Substitutions in a minibinder against an I42 family protease inhibitor

A loop tryptophan, with its broad indole ring, is the most distinctive residue of this site on the protease inhibitor I42 family protein from Chishuiella sp. Facing it is a 63-residue minibinder that reaches the target with two helices.

Target sequence: MKKVLLTLGIGAMISSCATNQKNSNTINLDDVKTEKTIHLNNGEEVDFTITTNPTTGYDWTTTVPNDCNVAIVNEAITSDNKTGAIGAPSKKTYKIKANKNGECIIRFDYKRSWEDTVENTKQIKFIVK

Starting binder: QKNEKKLKKYAKQFEKMFIQNKIDLIKYMKRKGTFNPKELKKKLKKIEQYYQKQFYQYIKQLQ

Modelled complex:
């Protein structure tokens, strides 16, 4: 590990990161039990985060209907390896963009891809105006 | 070197998970009553490919 022993920055904080953050909102899907409705303006982006554990074989898969009015434009997994243990949870991030007015439901299924059993399902309904 | 020891540790851990998931798959197919040698071979190849990708992604993060 290349450890950069930089002193923690003690920069002056501007107290309001305010009104400029509208399109970078992050929604933690771990807080969604089964379903959630999200309202977006046309062209708006939203980020999702969700806990996953791919070293155990489990990950989230998505089902996106044809002609869905939103798109997943990026997804990435960041692992925390400070414990050094394989099998520890990771963070998955999705970037969603609203492309046109309408409604769409994206289903997120937590499973091993070689098994049919789904361990957890979340449905996100997007309403875009 | 410290990275070499980490690499060997991760390789052993990924191998254990790879083997465990193969065992779990066999148990799963037997429990579901869907055991089929052709499907087993196909799914075992999926597991192998999956763990090769997982290991590769982890060692890239050590860089």
């Amino acid at each position: 590990m290349k450890k950069v022993l930089l002193t923690l920055g003690i920069g002056a904080m501007i107290s309001s990161c305010a009104t400029n953050q509208k399109n970078s909102n992050t929604i933690n899907l771990d807080d969604v039990k089964t379903e959630k409705t999200i309202h977006l303006n046309n062209g708006e982006e939203v980020d999702f985060t969700i806990t996953t554990n791919p070293t155990t074989g489990y990950d989230w898969t998505t089902t996106v209907p044809n002609d869905c009015n939103v798109a997943i434009v990026n997804e990435a997994i960041t692992s925390d390896n400070k414990t050094g243990a394989i099998g520890a949870p990771s963070k998955k991030t999705y970037k969603i963009k609203a492309n046109k007015n309408g409604e769409c439901i994206i289903r997120f299924d937590y499973k091993r891809s070689w098994e049919d059993t789904v361990e957890n399902t979340k449905q996100i309904k997007f309403i875009v105006k | 070197q410290k990275n070499e020891k980490k690499l060997k540790k991760y390789a052993k851990q990924f191998e254990k998970m790879f083997i465990q998931n193969k065992i779990d798959l066999i148990k799963y197919m037997k429990r579901k009553g869907t055991f089929n040698p052709k499907e087993l071979k196909k799914k075992l190849k999926k597991i192998e490919q999956y763990y090769q990708k997982q290991f590769y992604q982890y060692i890239k993060q050590l860089q």

Every structure and every effect on binding described here comes from computation, not experiment. Each candidate is made from, and compared with, the parent, meaning the best design so far.

The first candidate is Q13R+M17K+Q54N+Q61R. Binder Gln13 touches target Ile86, Met17 meets target Thr56 and Ile86, Gln54 rests on target Pro54, and Gln61 grazes target Ser79. In this variant, interaction is predicted to be strongly disfavoured. No reliable complex emerges, perhaps because positive charges suit the nonpolar Ile86 poorly.

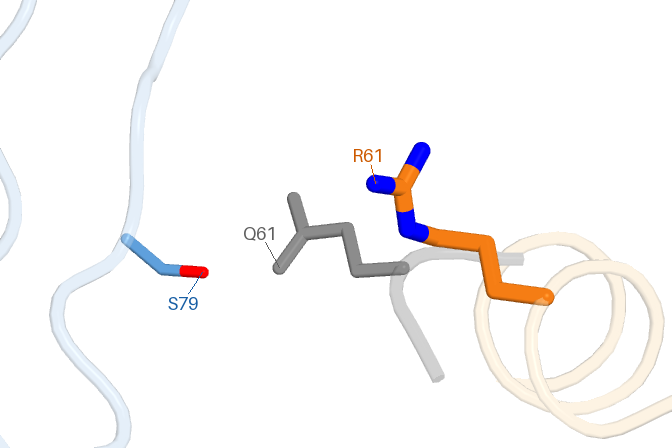
Q61R near target Ser79, with the old side chain gray, the new one orange and target residues blue. The close-ups each come from a single predicted structure, whose polar contacts are dashed; the discussion ignores those that don't recur across predictions.

K32Y+Q54G replaces Lys32, which brushes target Thr117, and Gln54 on target Pro54. With these substitutions, predicted affinity falls sharply. The binder cannot be placed with confidence; glycine removes a packing side chain and may loosen the second helix.

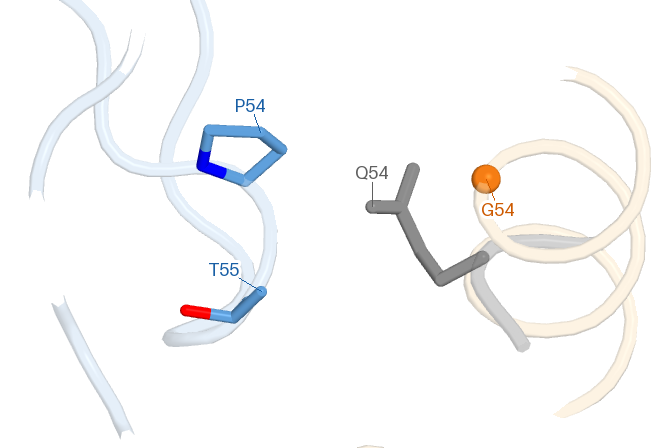
Q54G beside target Pro54 and Thr55.

Q13N+I47A shortens the side chains lying against target Ile86 and Trp114, respectively. What this does is greatly reduce modelled binding. No dependable pose remains, possibly because both nonpolar surfaces lose cover.

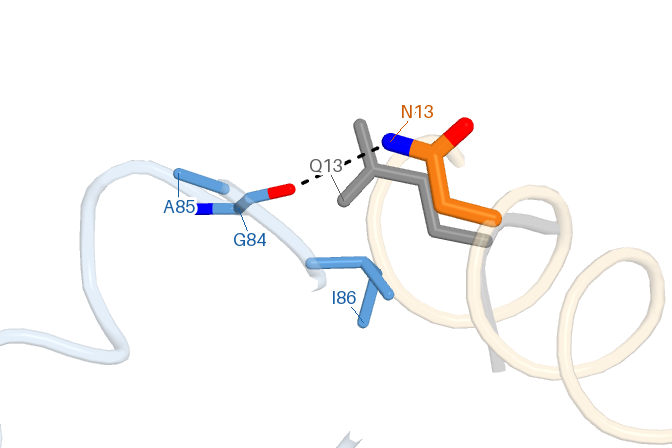
Q13N beside target Gly84, Ala85 and Ile86.

F14V+I47L changes Phe14, which covers target Thr55 and Ile86, and Ile47 on target Trp114. It renders the binder far less potent in the prediction. The binding geometry becomes uncertain, suggesting that shape matters as well as hydrophobicity.

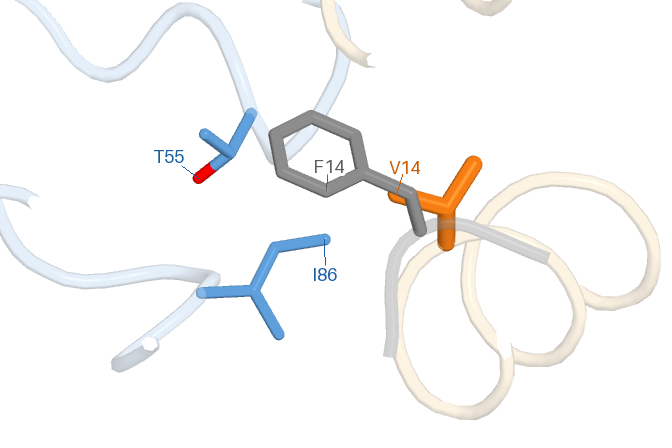
F14V beside target Thr55 and Ile86.

F14I+Y28L+K46Q+I47F alters those same positions, plus Tyr28, which contacts target Glu115 and Asp116, and Lys46, which hydrogen-bonds to the target's Ser113 backbone. It is likely a large setback for computed binding. Without a credible complex, no single substitution can be blamed.

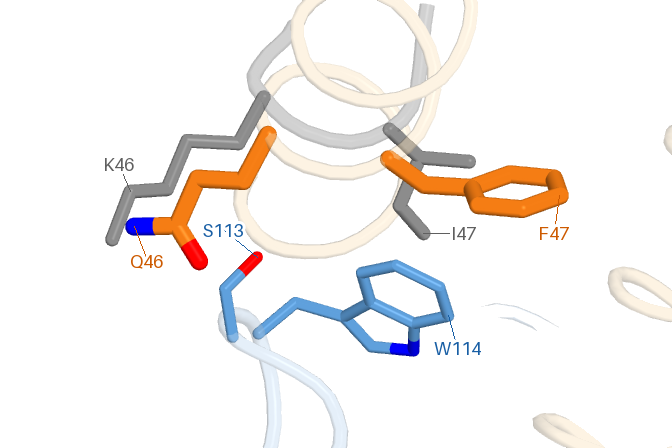
K46Q+I47F beside target Ser113 and Trp114.

K43R+I47V changes two residues lying against target Trp114, with Lys43 also bonding to its backbone. This variant is predicted to bind better, and becomes the parent. Both positions keep their contacts, and Arg43 adds a salt bridge to target Asp116. Binder Leu25 now meets Trp114 and Tyr28 bonds to target Thr117, though Lys46 loses its backbone bond. Arginine's reach and valine's compactness may together seat the loop better.

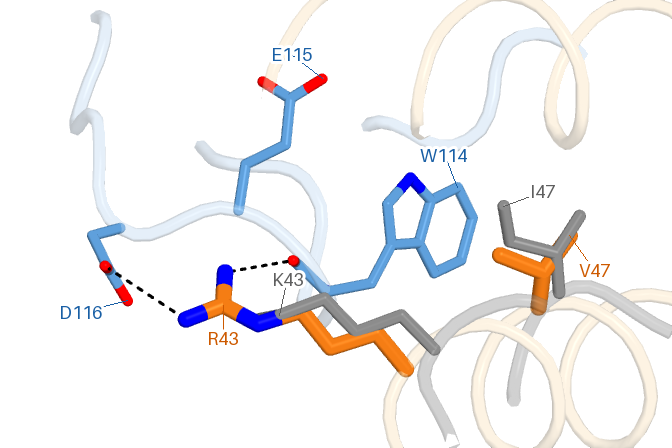
K43R+I47V with target Trp114, Glu115 and Asp116.

In K6I+M17L+Y50H+Q57I, the outgoing Lys6 and Gln57 have no lasting contacts. Met17 touches target Thr56 and Ile86, while Tyr50 lies against target Pro54, Gly57 and Trp114 and bonds to the proline's backbone. Interaction is predicted to be favoured, and all four substitutions carry forward. His50 preserves the tyrosine's contacts, Leu17 keeps Ile86, and binder Tyr51 and Tyr58 gain packing on Trp114 and Ile86, respectively. Improved packing may outweigh the loss of polar links to target Arg112 and the Thr117 backbone.

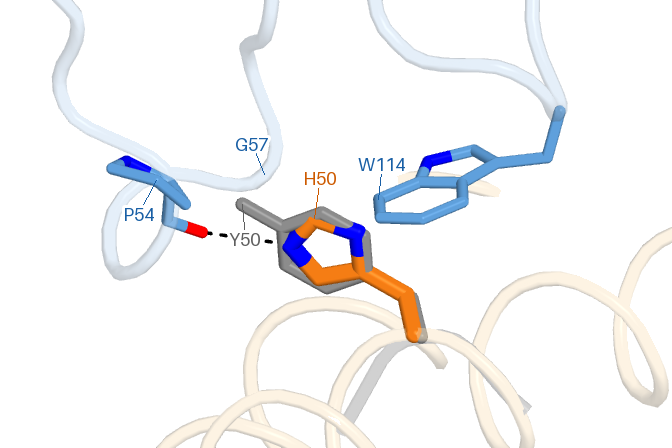
Y50H among target Pro54, Gly57 and Trp114.

R43K+H50Y replaces the arginine paired with target Asp116 and the histidine between target Pro54 and Trp114. Through these reversions, predicted affinity falls. Tyr50 makes the same contacts as histidine, but Lys43 lacks the salt bridge, a plausible cause of the decline.

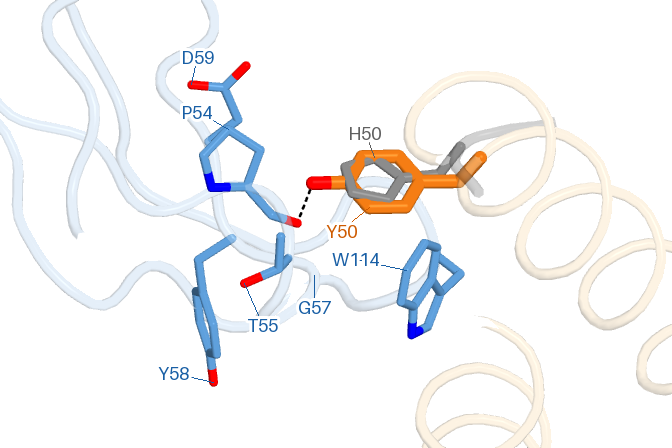
H50Y among target Pro54, Gly57, Asp59 and Trp114.

N21A+Q54M exchanges two amides, Asn21 against target Trp114 and Gln54 against target Pro54. Its effect is to boost modelled binding, making it the new parent. Ala21 only skims the tryptophan, while Met54 stays on the proline, whose nonpolar ring may prefer methionine. Binder Tyr10 and Gln61 also gain hydrogen bonds to the backbones of target Asn81 and Ser79, respectively.

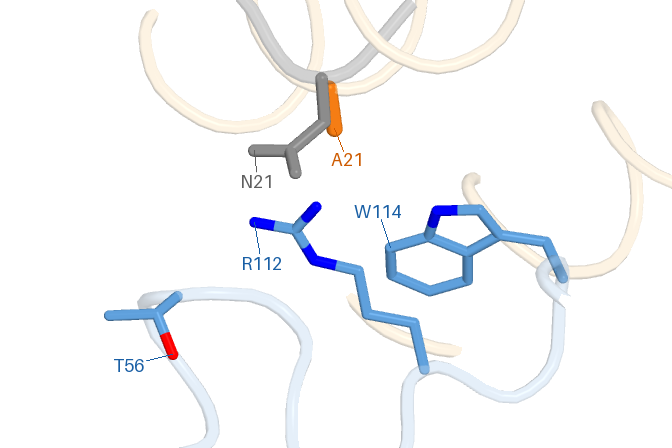
N21A near target Thr56, Arg112 and Trp114.

L25V+K46L changes two side chains that both rest on target Trp114. It leaves the binder with lower predicted potency. Both replacements still touch the ring, and binder Tyr58 gains a backbone bond to target Ile86. However, Leu17 leaves Ile86, Arg43 stops packing against Trp114, and Tyr28 loses its bond to target Thr117, hinting at a subtly altered fit.

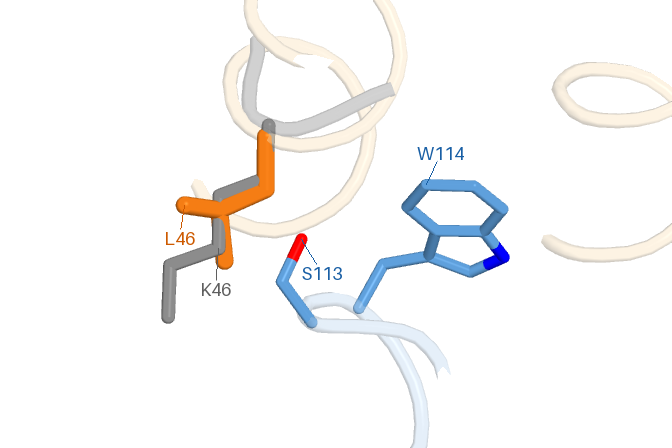
K46L beside target Ser113 and Trp114.

A21H+K46L again replaces Lys46 on target Trp114, now along with Ala21, which hardly reaches that ring. For predicted binding this is likely a wash, and the parent stays. Both new residues pack against the tryptophan. The comparison points to L25V as the earlier liability, unless His21 is masking a cost of Leu46.

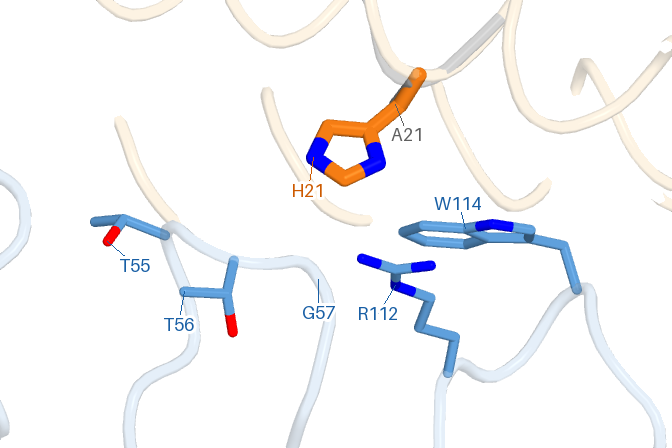
A21H near target Thr56, Arg112 and Trp114.

I6L+K32R alters peripheral residues that brush target Gly84 and Thr117, respectively. The variant is expected to bind about the same, and is not kept. Both contacts stay faint, which probably explains the indifference, although Arg32 also grazes target Asp116 and binder Tyr58 bonds to the target's Ile86 backbone.

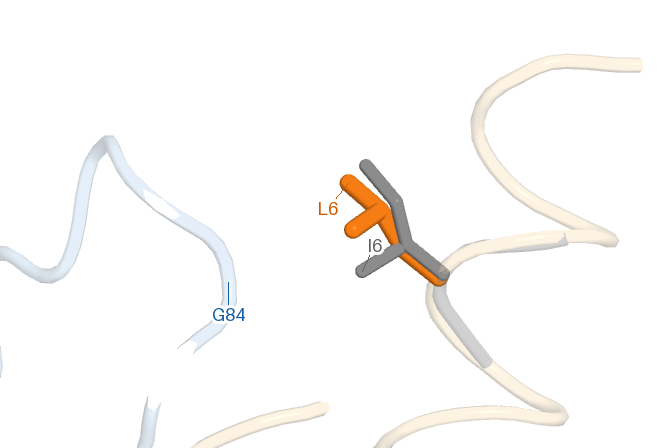
I6L near target Gly84.

I6N+L17S+V47Y+Q61N replaces Ile6 near target Gly84, Leu17 on target Thr55 and Ile86, Val47 on target Trp114, and Gln61, bonded to target Ser79. Interaction is computed to be heavily disfavoured. No trustworthy pose results; serine may sacrifice nonpolar packing, while tyrosine may crowd the tryptophan.

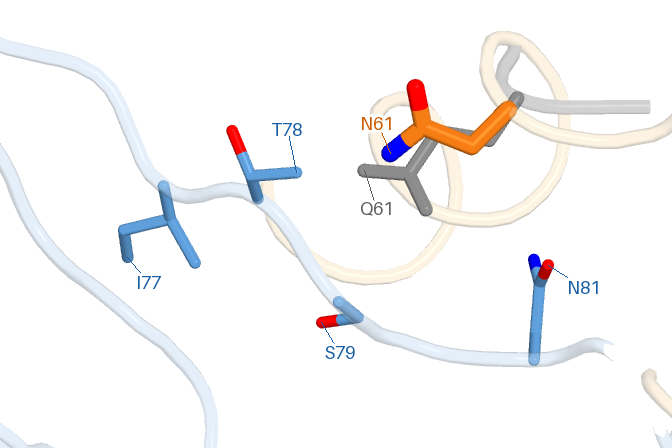
Q61N near target Ile77, Thr78, Ser79 and Asn81.

A21L+Y28R+V47T+Q61E changes Ala21 and Val47 by target Trp114, Tyr28 along target Glu115 to Thr117, and Gln61 at target Ser79. So modified, the binder drops steeply in predicted affinity. Its placement is unresolved. Threonine resembles valine in shape but brings a hydroxyl to a nonpolar contact, and losing the Tyr28 ring may add to the cost.

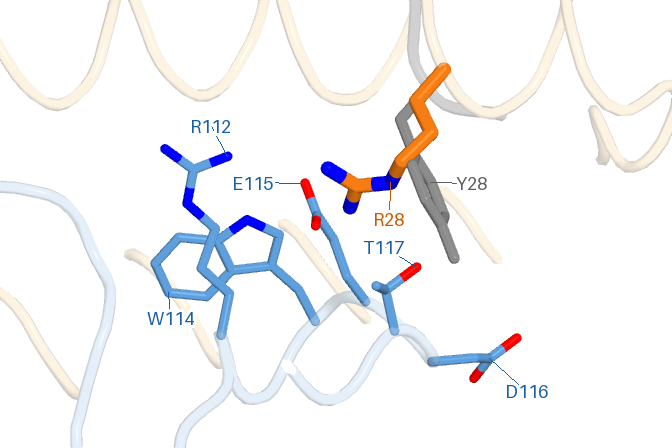
Y28R near target Arg112, Glu115, Asp116 and Thr117.

Q13M+V47W replaces Gln13 on target Ile86 and Val47 on target Trp114. What it does is cut predicted binding severely. No convincing complex forms, plausibly because a second indole cannot fit where valine sits.

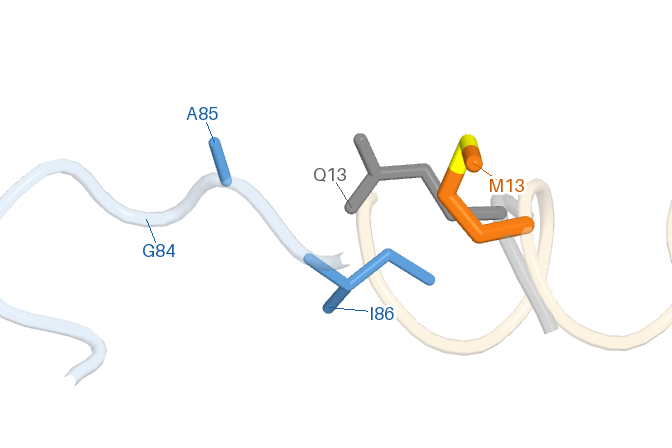
Q13M beside target Gly84, Ala85 and Ile86.

L17M+R43K+V47I+H50Y restores starting residues at Leu17, on target Thr55 and Ile86, and at three positions around target Trp114. It renders the binder much less potent in the model. Met17 touches target Thr56 instead, Lys43 keeps only its backbone bond, Leu25 leaves Trp114, and Tyr28 loses target Glu115 and Thr117. Binder Tyr58 gains contacts with target Pro54 and Ser90, apparently too little to offset a looser hold on the tryptophan loop.

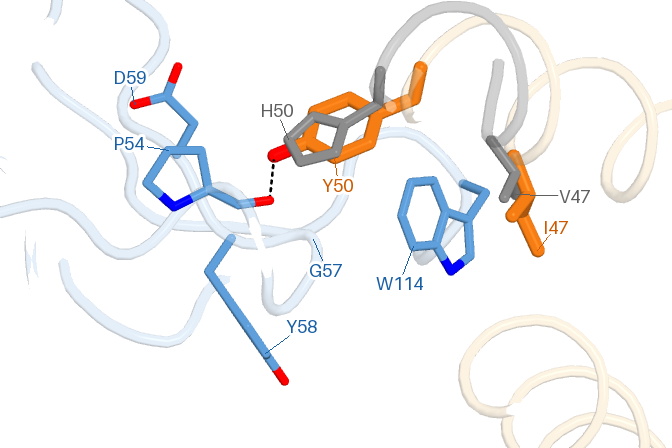
V47I+H50Y among target Pro54, Gly57 and Trp114.

V47W+H50I changes two neighbours of target Trp114, of which His50 also bonds to the target's Pro54 backbone. This is likely a major setback for predicted binding. No pose is well defined; tryptophan may again be too bulky, and isoleucine's side chain cannot form hydrogen bonds.

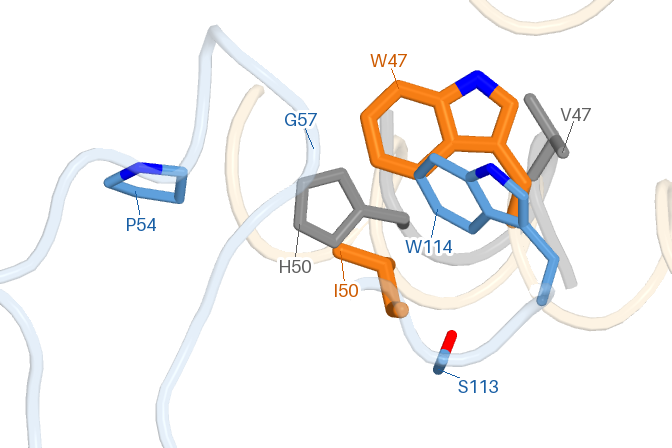
V47W+H50I near target Pro54, Gly57, Ser113 and Trp114.

F14M+Y28F replaces Phe14, on target Thr55 and Ile86, and Tyr28, which lies against target Glu115 and bonds to Asp116 and Thr117. This variant is predicted to bind worse. The binder shifts, Met14 scarcely reaches its partners, and Phe28 has no lasting contact. New bonds from Gln13 to the target's Gly84 and Ile86 backbones apparently cannot make up for the missing ring and hydroxyl.

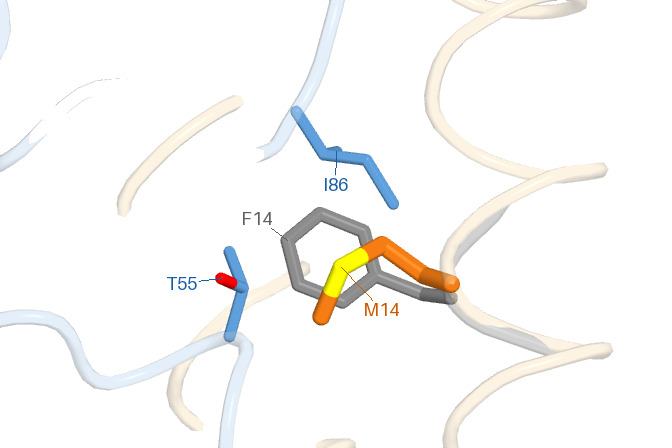
F14M beside target Thr55 and Ile86.

The best design overall carries K6I+M17L+N21A+K43R+I47V+Y50H+Q54M+Q57I. It is predicted to bind far better than the start, with a confidently modelled interface.

Final binder: QKNEKILKKYAKQFEKLFIQAKIDLIKYMKRKGTFNPKELKKRLKKVEQHYQKMFYIYIKQLQ

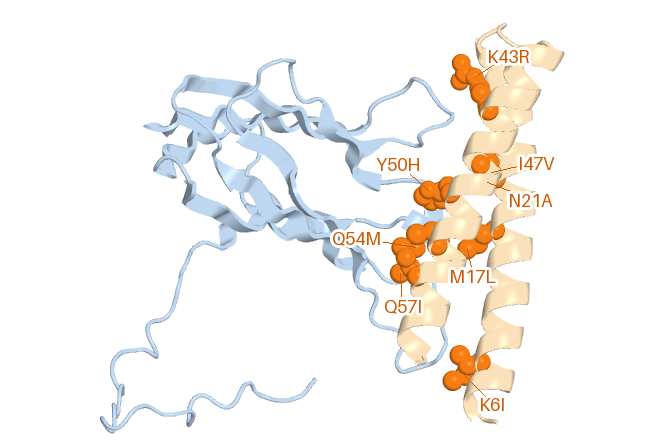
The final complex, with the target pale blue, the binder pale orange and side chains that differ from the start as orange spheres.

The predictions favour a binder that surrounds target Trp114 with Leu25, Arg43, Lys46, Val47, His50 and Tyr51. Arginine at 43 also reaches target Asp116, while Tyr28 supplies hydrogen bonds along the same loop. Target Thr55 and Ile86 appear to suit an aromatic ring at binder position 14 and leucine at 17, and target Pro54 suits methionine at 54 beside a hydrogen-bonding ring at 50. Binder Tyr10, Tyr58 and Gln61 extend the interface to target Asn81 and Ser79, whereas positions 6 and 32 seem to tolerate conservative changes.

Because substitutions always come in groups here, these individual preferences remain inferences. With that caution, the predictions argue against polar or charged residues at binder position 17, against removing the ring at 14 or the tyrosine at 28, and against aromatic, polar or very small residues at 47, where they favour a compact, beta-branched, nonpolar side chain.